The target is an ATPase AAA-type core domain-containing protein from Thauera, possibly a single domain of it: MNCQIKYKPTTLADVIYPNESVREFINTVARGDLIQNIIFYGPNGTGKTTVADLLPYAISGESAIVEEKDYSELLDQKDLKDYIQRQCQLTKLGDENARYYLVLHEFDNATKNLVKLWTALDSFADRITLFATTNNQMAIHQSIRSRCRCVEFPAISVHSFLPRATSILANENIAITQAELVKQLSVVKTGDLRGYLNQLDDLIATRKTPIPPKRLQLTVL

The starting design is a 64-residue minibinder: SKEEKRKKIREVLKRLRKEFFKKEDEAEKKHAKSGDKEALREDQKAIEKEIKAEFEKDLAEIKQ

The two are predicted to dock like this:
Amino acid sequence: MNCQIKYKPTTLADVIYPNESVREFINTVARGDLIQNIIFYGPNGTGKTTVADLLPYAISGESAIVEEKDYSELLDQKDLKDYIQRQCQLTKLGDENARYYLVLHEFDNATKNLVKLWTALDSFADRITLFATTNNQMAIHQSIRSRCRCVEFPAISVHSFLPRATSILANENIAITQAELVKQLSVVKTGDLRGYLNQLDDLIATRKTPIPPKRLQLTVL
Amino acid sequence: SKEEKRKKIREVLKRLRKEFFKKEDEAEKKHAKSGDKEALREDQKAIEKEIKAEFEKDLAEIKQ
């Protein structure tokens, strides 16, 4: 079994959000009810990249005008403000509400061209939306942070993953008590989605051999 | 799949971006000596309409 392939998040609904406030915020943005530059920060494997990649399509549909780059690739541009201005002209290929979505990954250690980036965000606010990811919020200059909503995606707690784990195991016809499932998931110290799904693969492999239900054994113990 | 369609659309946009900016640069050169801003803007509108029509055609092919 490979839970990474079968159960990887492919929709915003499949993302494990850190709390209801973040879920409600992302849903508001996804409906197009709020135009917001966003920085998602936290460790790898927490869903932040998935959200950043999917939001443009949730807001503007499958023909959304999206550019996905690592920030290091963006720094290769000779004149970053001019580059962004020209990219924003692509919104003329869409309807009157079209936006240019710039999705930046690994948005760390940005020391050069930051003035040009936040100047472009200000100058073209009516046409550009930025969704960025980083492992370290403190690596982002305050002037960029002040122009964005910063949203934490921390390591996924066992509590946060437990409903997804329960659903997956039910779909795979694996019987397990909640107490034992919590114990198995607690092995994943990193709190990343890959780690949790790998743990479920191990659990499924060891439990495909039928084990008598604990309920049927209660009278013996 | 949706991800495959998105990838195709991004490649179309990447190609059309190059064509759009090439035509915009040519229009700016055409009017550089005269400085006729109204003539430049009319050429820009024609370029926008042409590239938009090409994008809509390519989108229709991807979506079928």

The site spans a target helix bearing Arg86, Gln87, Gln89, Leu90, Lys92 and Leu93, together with Tyr57, the Glu62–Ser63 loop and the adjoining strand. The binder's first helix runs from Arg6, paired with target Glu62, to Asp25, paired with target Arg86. Its second helix lies against target Lys92, Leu93 and Ser63. All structures and binding effects here are computed from modelled interfaces, and none is measured. Each variant is compared with the parent sequence, the best design up to that point.

Engineered into the starting design, the L13D mutation loosens predicted binding. Binder Leu13 only grazes target Ala64 and Ile65, and aspartate similarly grazes Ile65 and Val66. A carboxylate is probably ill suited to these nonpolar neighbors, and the salt bridges from binder Arg10 to target Glu68 and binder Glu48 to target Lys92 also disappear.

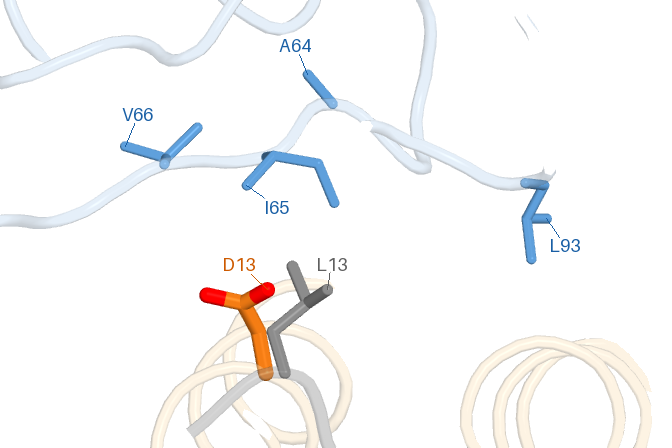
L13D beside target Ala64, Ile65, Val66 and Leu93, with the old side chain gray, the new one orange and target residues blue. Here and below, any dashes link polar atoms that lie close in one sampled model; the text counts only contacts that most of the models share.

With R6Q and F20Y, the modelled association seems to deteriorate sharply. In the parent, binder Arg6 rests against target Tyr57 and pairs with Glu62, while binder Phe20 lies on target Gln89. Glutamine gives up the charge and tyrosine adds a hydroxyl, but the variant cannot be placed reliably, and either could be responsible.

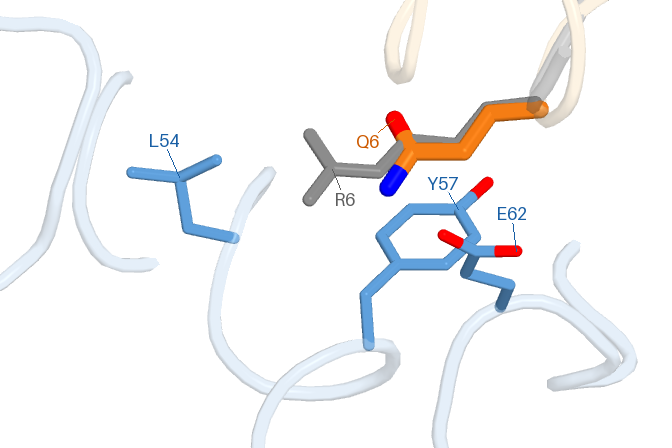
R6Q with target Leu54, Tyr57 and Glu62.

In predicted binding, R6L with F20S makes the binder far inferior to the parent. Again no dependable arrangement emerges. Leucine cannot pair with target Glu62, and serine lacks the ring that covers Gln89, so both contacts are plausibly forfeited.

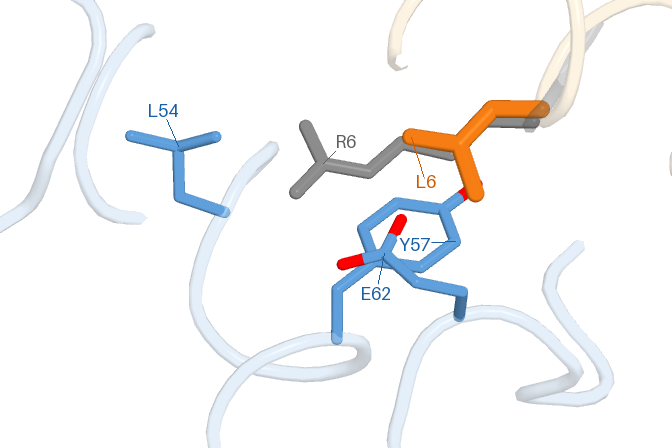
R6L, laid onto the parent's pose, with target Leu54, Tyr57 and Glu62.

Introduced together, L13D and F21L are predicted to loosen binding greatly, leaving the binder's position uncertain. Binder Phe21 normally lies against target Arg86 and Gln87. Since L13D alone costs less, leucine appears to add damage, perhaps because it cannot match the ring's broad face.

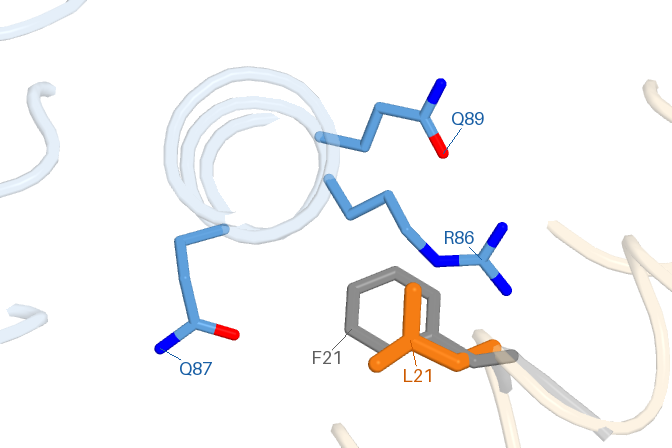
F21L, laid onto the parent's pose, with target Arg86, Gln87 and Gln89.

With R17K and I51E, the computed association seems to improve. Binder Lys17 retains arginine's hydrogen bond to target Gln87 and its contact with Leu90, though it no longer packs against Gln87. Binder Glu51 merely brushes target Leu93, where isoleucine sat snugly, and the Arg10 salt bridge to target Glu68 lapses. These contacts do not explain the gain. Both mutations enter the parent sequence.

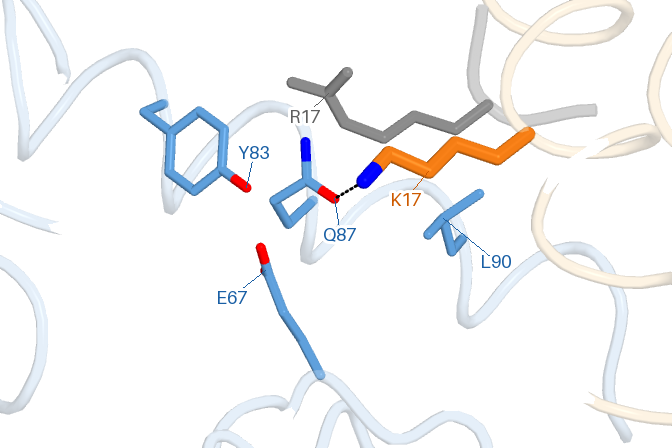
R17K with target Glu67, Tyr83, Gln87 and Leu90.

F21L with E51I presumably makes the binder far inferior to this new parent in modelled binding, and no reliable complex results. Binder Phe21 now touches target Leu90 as well as Arg86 and Gln87. E51I only restores the original residue beside target Leu93, so suspicion falls again on the missing ring.

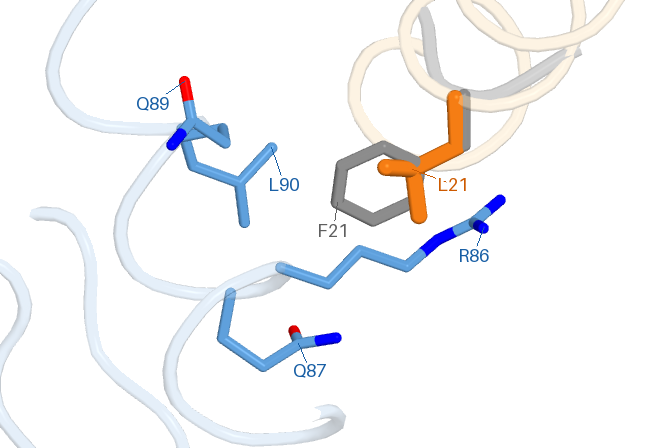
F21L, laid onto the parent's pose, with target Arg86, Gln87, Gln89 and Leu90.

Engineered into the parent, F20Y and K52I loosen predicted binding severely. Binder Lys52 lays its chain along target Leu93 and hydrogen-bonds to the backbone of Gly94. Isoleucine offers no such donor, but the variant has no trustworthy pose, and the tyrosine facing target Gln89 may share the blame.

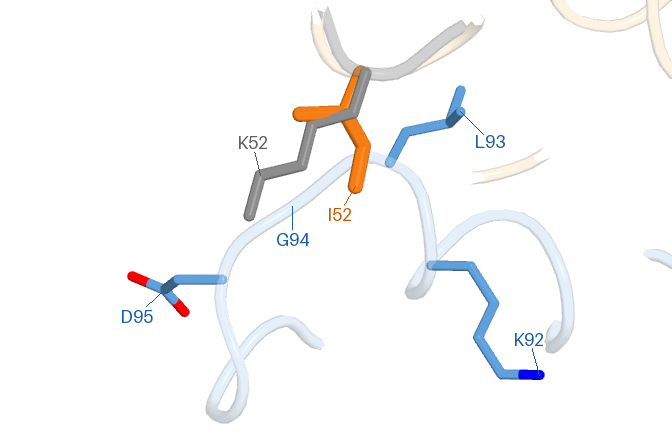
K52I, laid onto the parent's pose, with target Lys92, Leu93, Gly94 and Asp95.

With D25N and E48N, the predicted association seems to deteriorate. Binder Asn25 hydrogen-bonds to target Arg86, and binder Asn48 still touches target Lys92, but the salt bridges at both positions are gone. Neutral amides are probably poorer partners for these cations, and a new bridge from binder Lys17 to target Glu67 does not compensate.

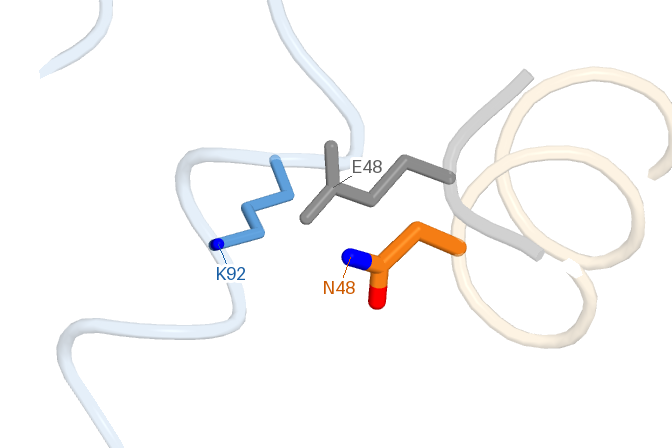
E48N with target Lys92.

In computed binding, E24Q with F55W makes the binder superior to the parent. Binder position 24 has no persistent target contact as either residue. Binder Trp55 keeps phenylalanine's contact with target Leu93 and also reaches Ser63, while binder Lys17 gains a salt bridge to target Glu67. The larger ring is a plausible contributor, although it is not tested alone. Both mutations are retained.

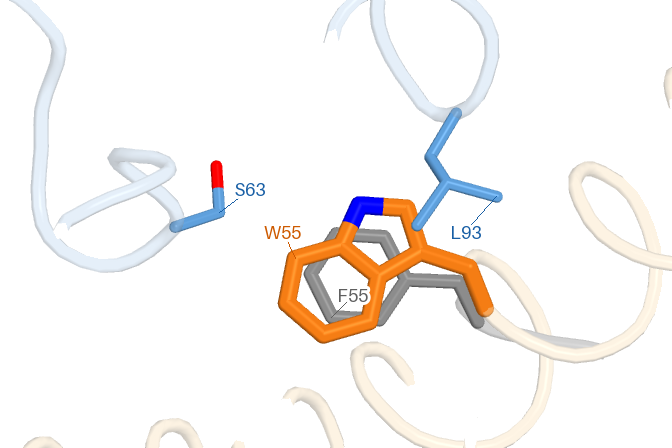
F55W with target Ser63 and Leu93.

Placed in the updated parent, R10I loosens predicted binding. Arginine and isoleucine alike barely reach target Tyr57, yet the binder shifts and its Arg6 loses the salt bridge to target Glu62. Arg10 may therefore help position the helix more than its slight contact suggests.

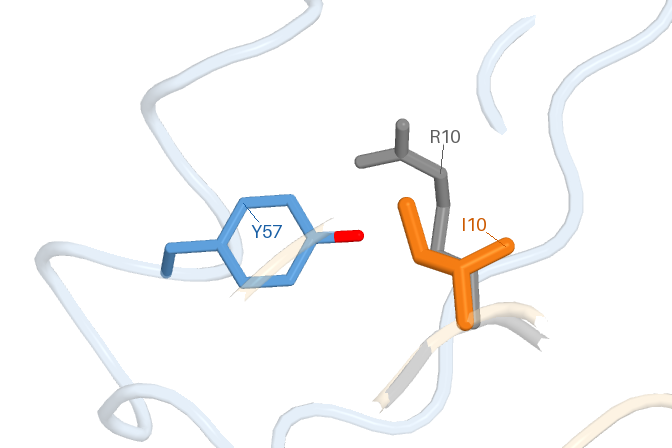
R10I with target Tyr57.

With K2R and R10V, the modelled association seems to deteriorate drastically, and the binder cannot be located with confidence. Binder Lys2 only skims target Glu62, and arginine preserves its charge. Given the isoleucine result, the loss of Arg10 near target Tyr57 is the likelier cause.

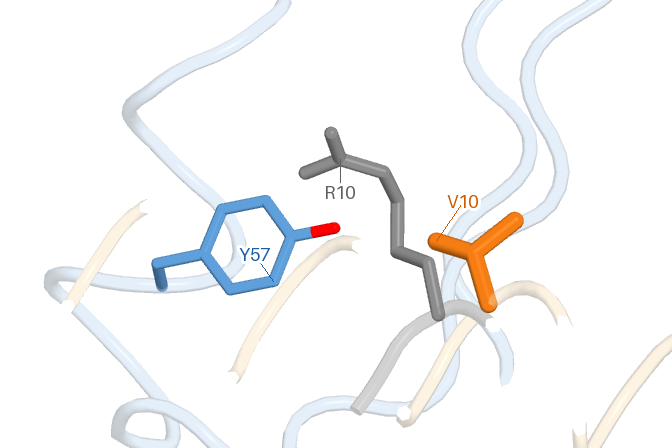
R10V with target Tyr57.

F20V with K52R is expected to make binding far inferior to the parent's. Binder Val20 loses the contact with target Gln89 and finds no lasting substitute. Binder Arg52 still lies on target Leu93, but its hydrogen bond moves from the backbone of Gly94 to that of Lys92. Either the lost packing or the redirected bond could be costly.

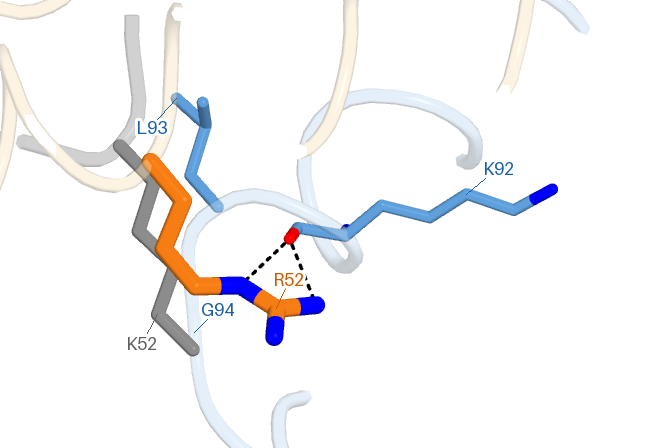
K52R with target Lys92, Leu93 and Gly94.

On its own, R10M loosens predicted binding greatly. Methionine settles against target Glu68, whereas arginine grazed Tyr57. Isoleucine, valine and methionine all lack arginine's charge and hydrogen-bond donors, which suggests that hydrophobic bulk is no substitute near this acidic stretch of the target.

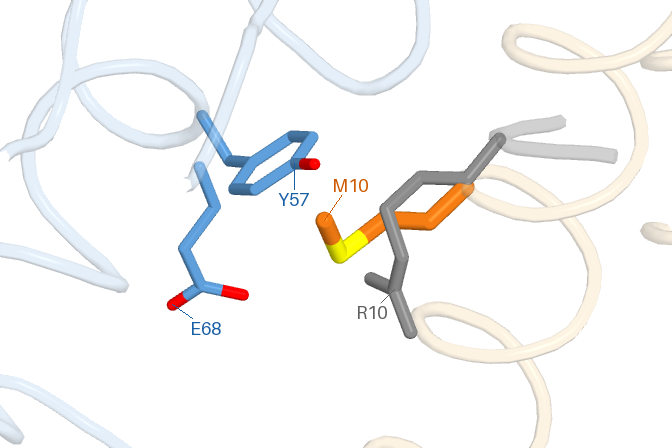
R10M with target Tyr57 and Glu68.

With E48S, the computed association seems to deteriorate. Binder Glu48 lies against target Lys92, which the short serine scarcely reaches. Even though this parent shows no salt bridge there, the loss of both reach and complementary charge probably matters.

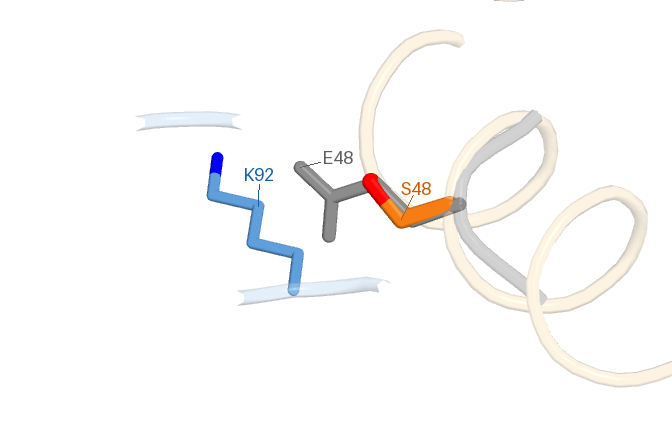
E48S with target Lys92.

In predicted binding, K63L makes the binder superior to the parent. Binder Lys63 hardly touches target Ser63, whereas leucine packs against target Glu62, and a salt bridge appears between binder Glu3 and target Lys8. Closer packing at this end of the helices may outweigh the lost positive charge. The mutation is carried forward.

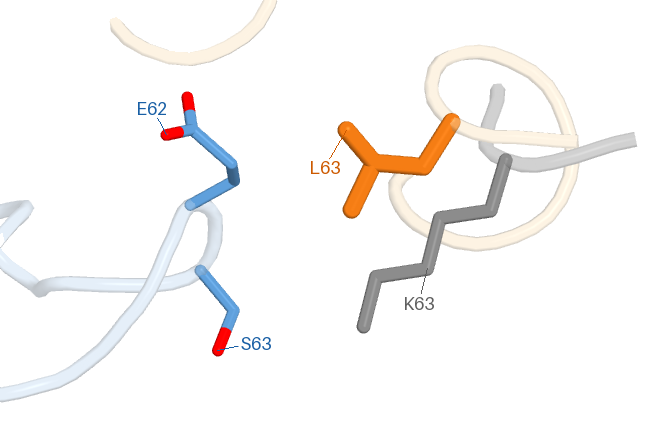
K63L with target Glu62 and Ser63.

Engineered into that parent, I9V and E48D preserve predicted binding. Binder Val9 grazes target Glu62, as isoleucine did, and also Ala64. Binder Asp48 keeps the contact with target Lys92 and forms a salt bridge to it. Binder Phe20 gains contact with Lys92 too, while the Glu3 bridge to target Lys8 is lost. Set beside asparagine and serine, aspartate suggests that charge matters more than length at position 48. Neither mutation is kept.

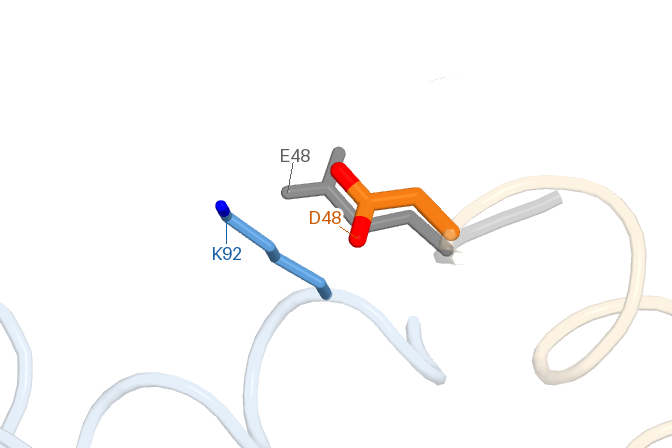
E48D with target Lys92.

The best design carries R17K, E24Q, I51E, F55W and K63L, and is predicted to bind far better than the starting design, with a confidently modelled interface: SKEEKRKKIREVLKRLKKEFFKKQDEAEKKHAKSGDKEALREDQKAIEKEEKAEWEKDLAEILQ

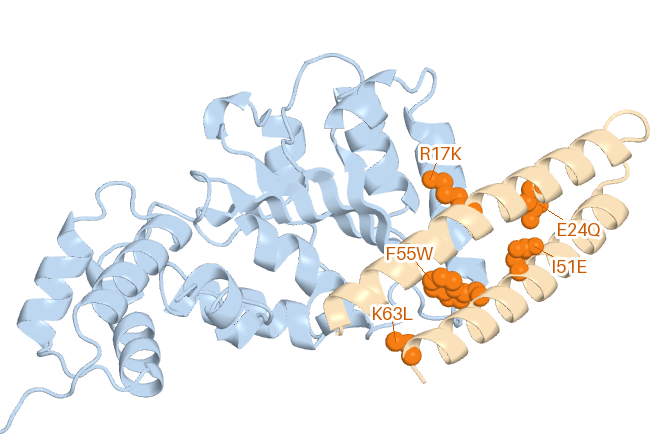
The final complex, with the target pale blue, the binder pale orange and side chains that differ from the start as orange spheres.

The predictions favor a first helix whose charges complement the target's: binder Glu3 at target Lys8, Arg6 at Glu62, Lys17 at Glu67 and Gln87, and Asp25 at Arg86. Arg10 belongs beside target Tyr57, to which it hydrogen-bonds in the final model. Binder Leu13 suits the nonpolar target Ile65, and phenylalanines at 20 and 21 cover target Gln89 and the Arg86, Gln87 and Leu90 patch. On the second helix, the models favor an acidic residue at 48 facing target Lys92, Lys52 reaching the Gly94 backbone, Trp55 on Leu93, and leucines at 59 and 63 against the Glu62–Ser63 loop.

The substitutions predicted to be worth avoiding are hydrophobic residues at binder position 10, aspartate at 13 and neutral residues at 48. Every variant that replaces Arg6, Phe20, Phe21, Asp25 or Lys52 also fares worse in the models, though always alongside a second mutation, so their individual importance remains an inference.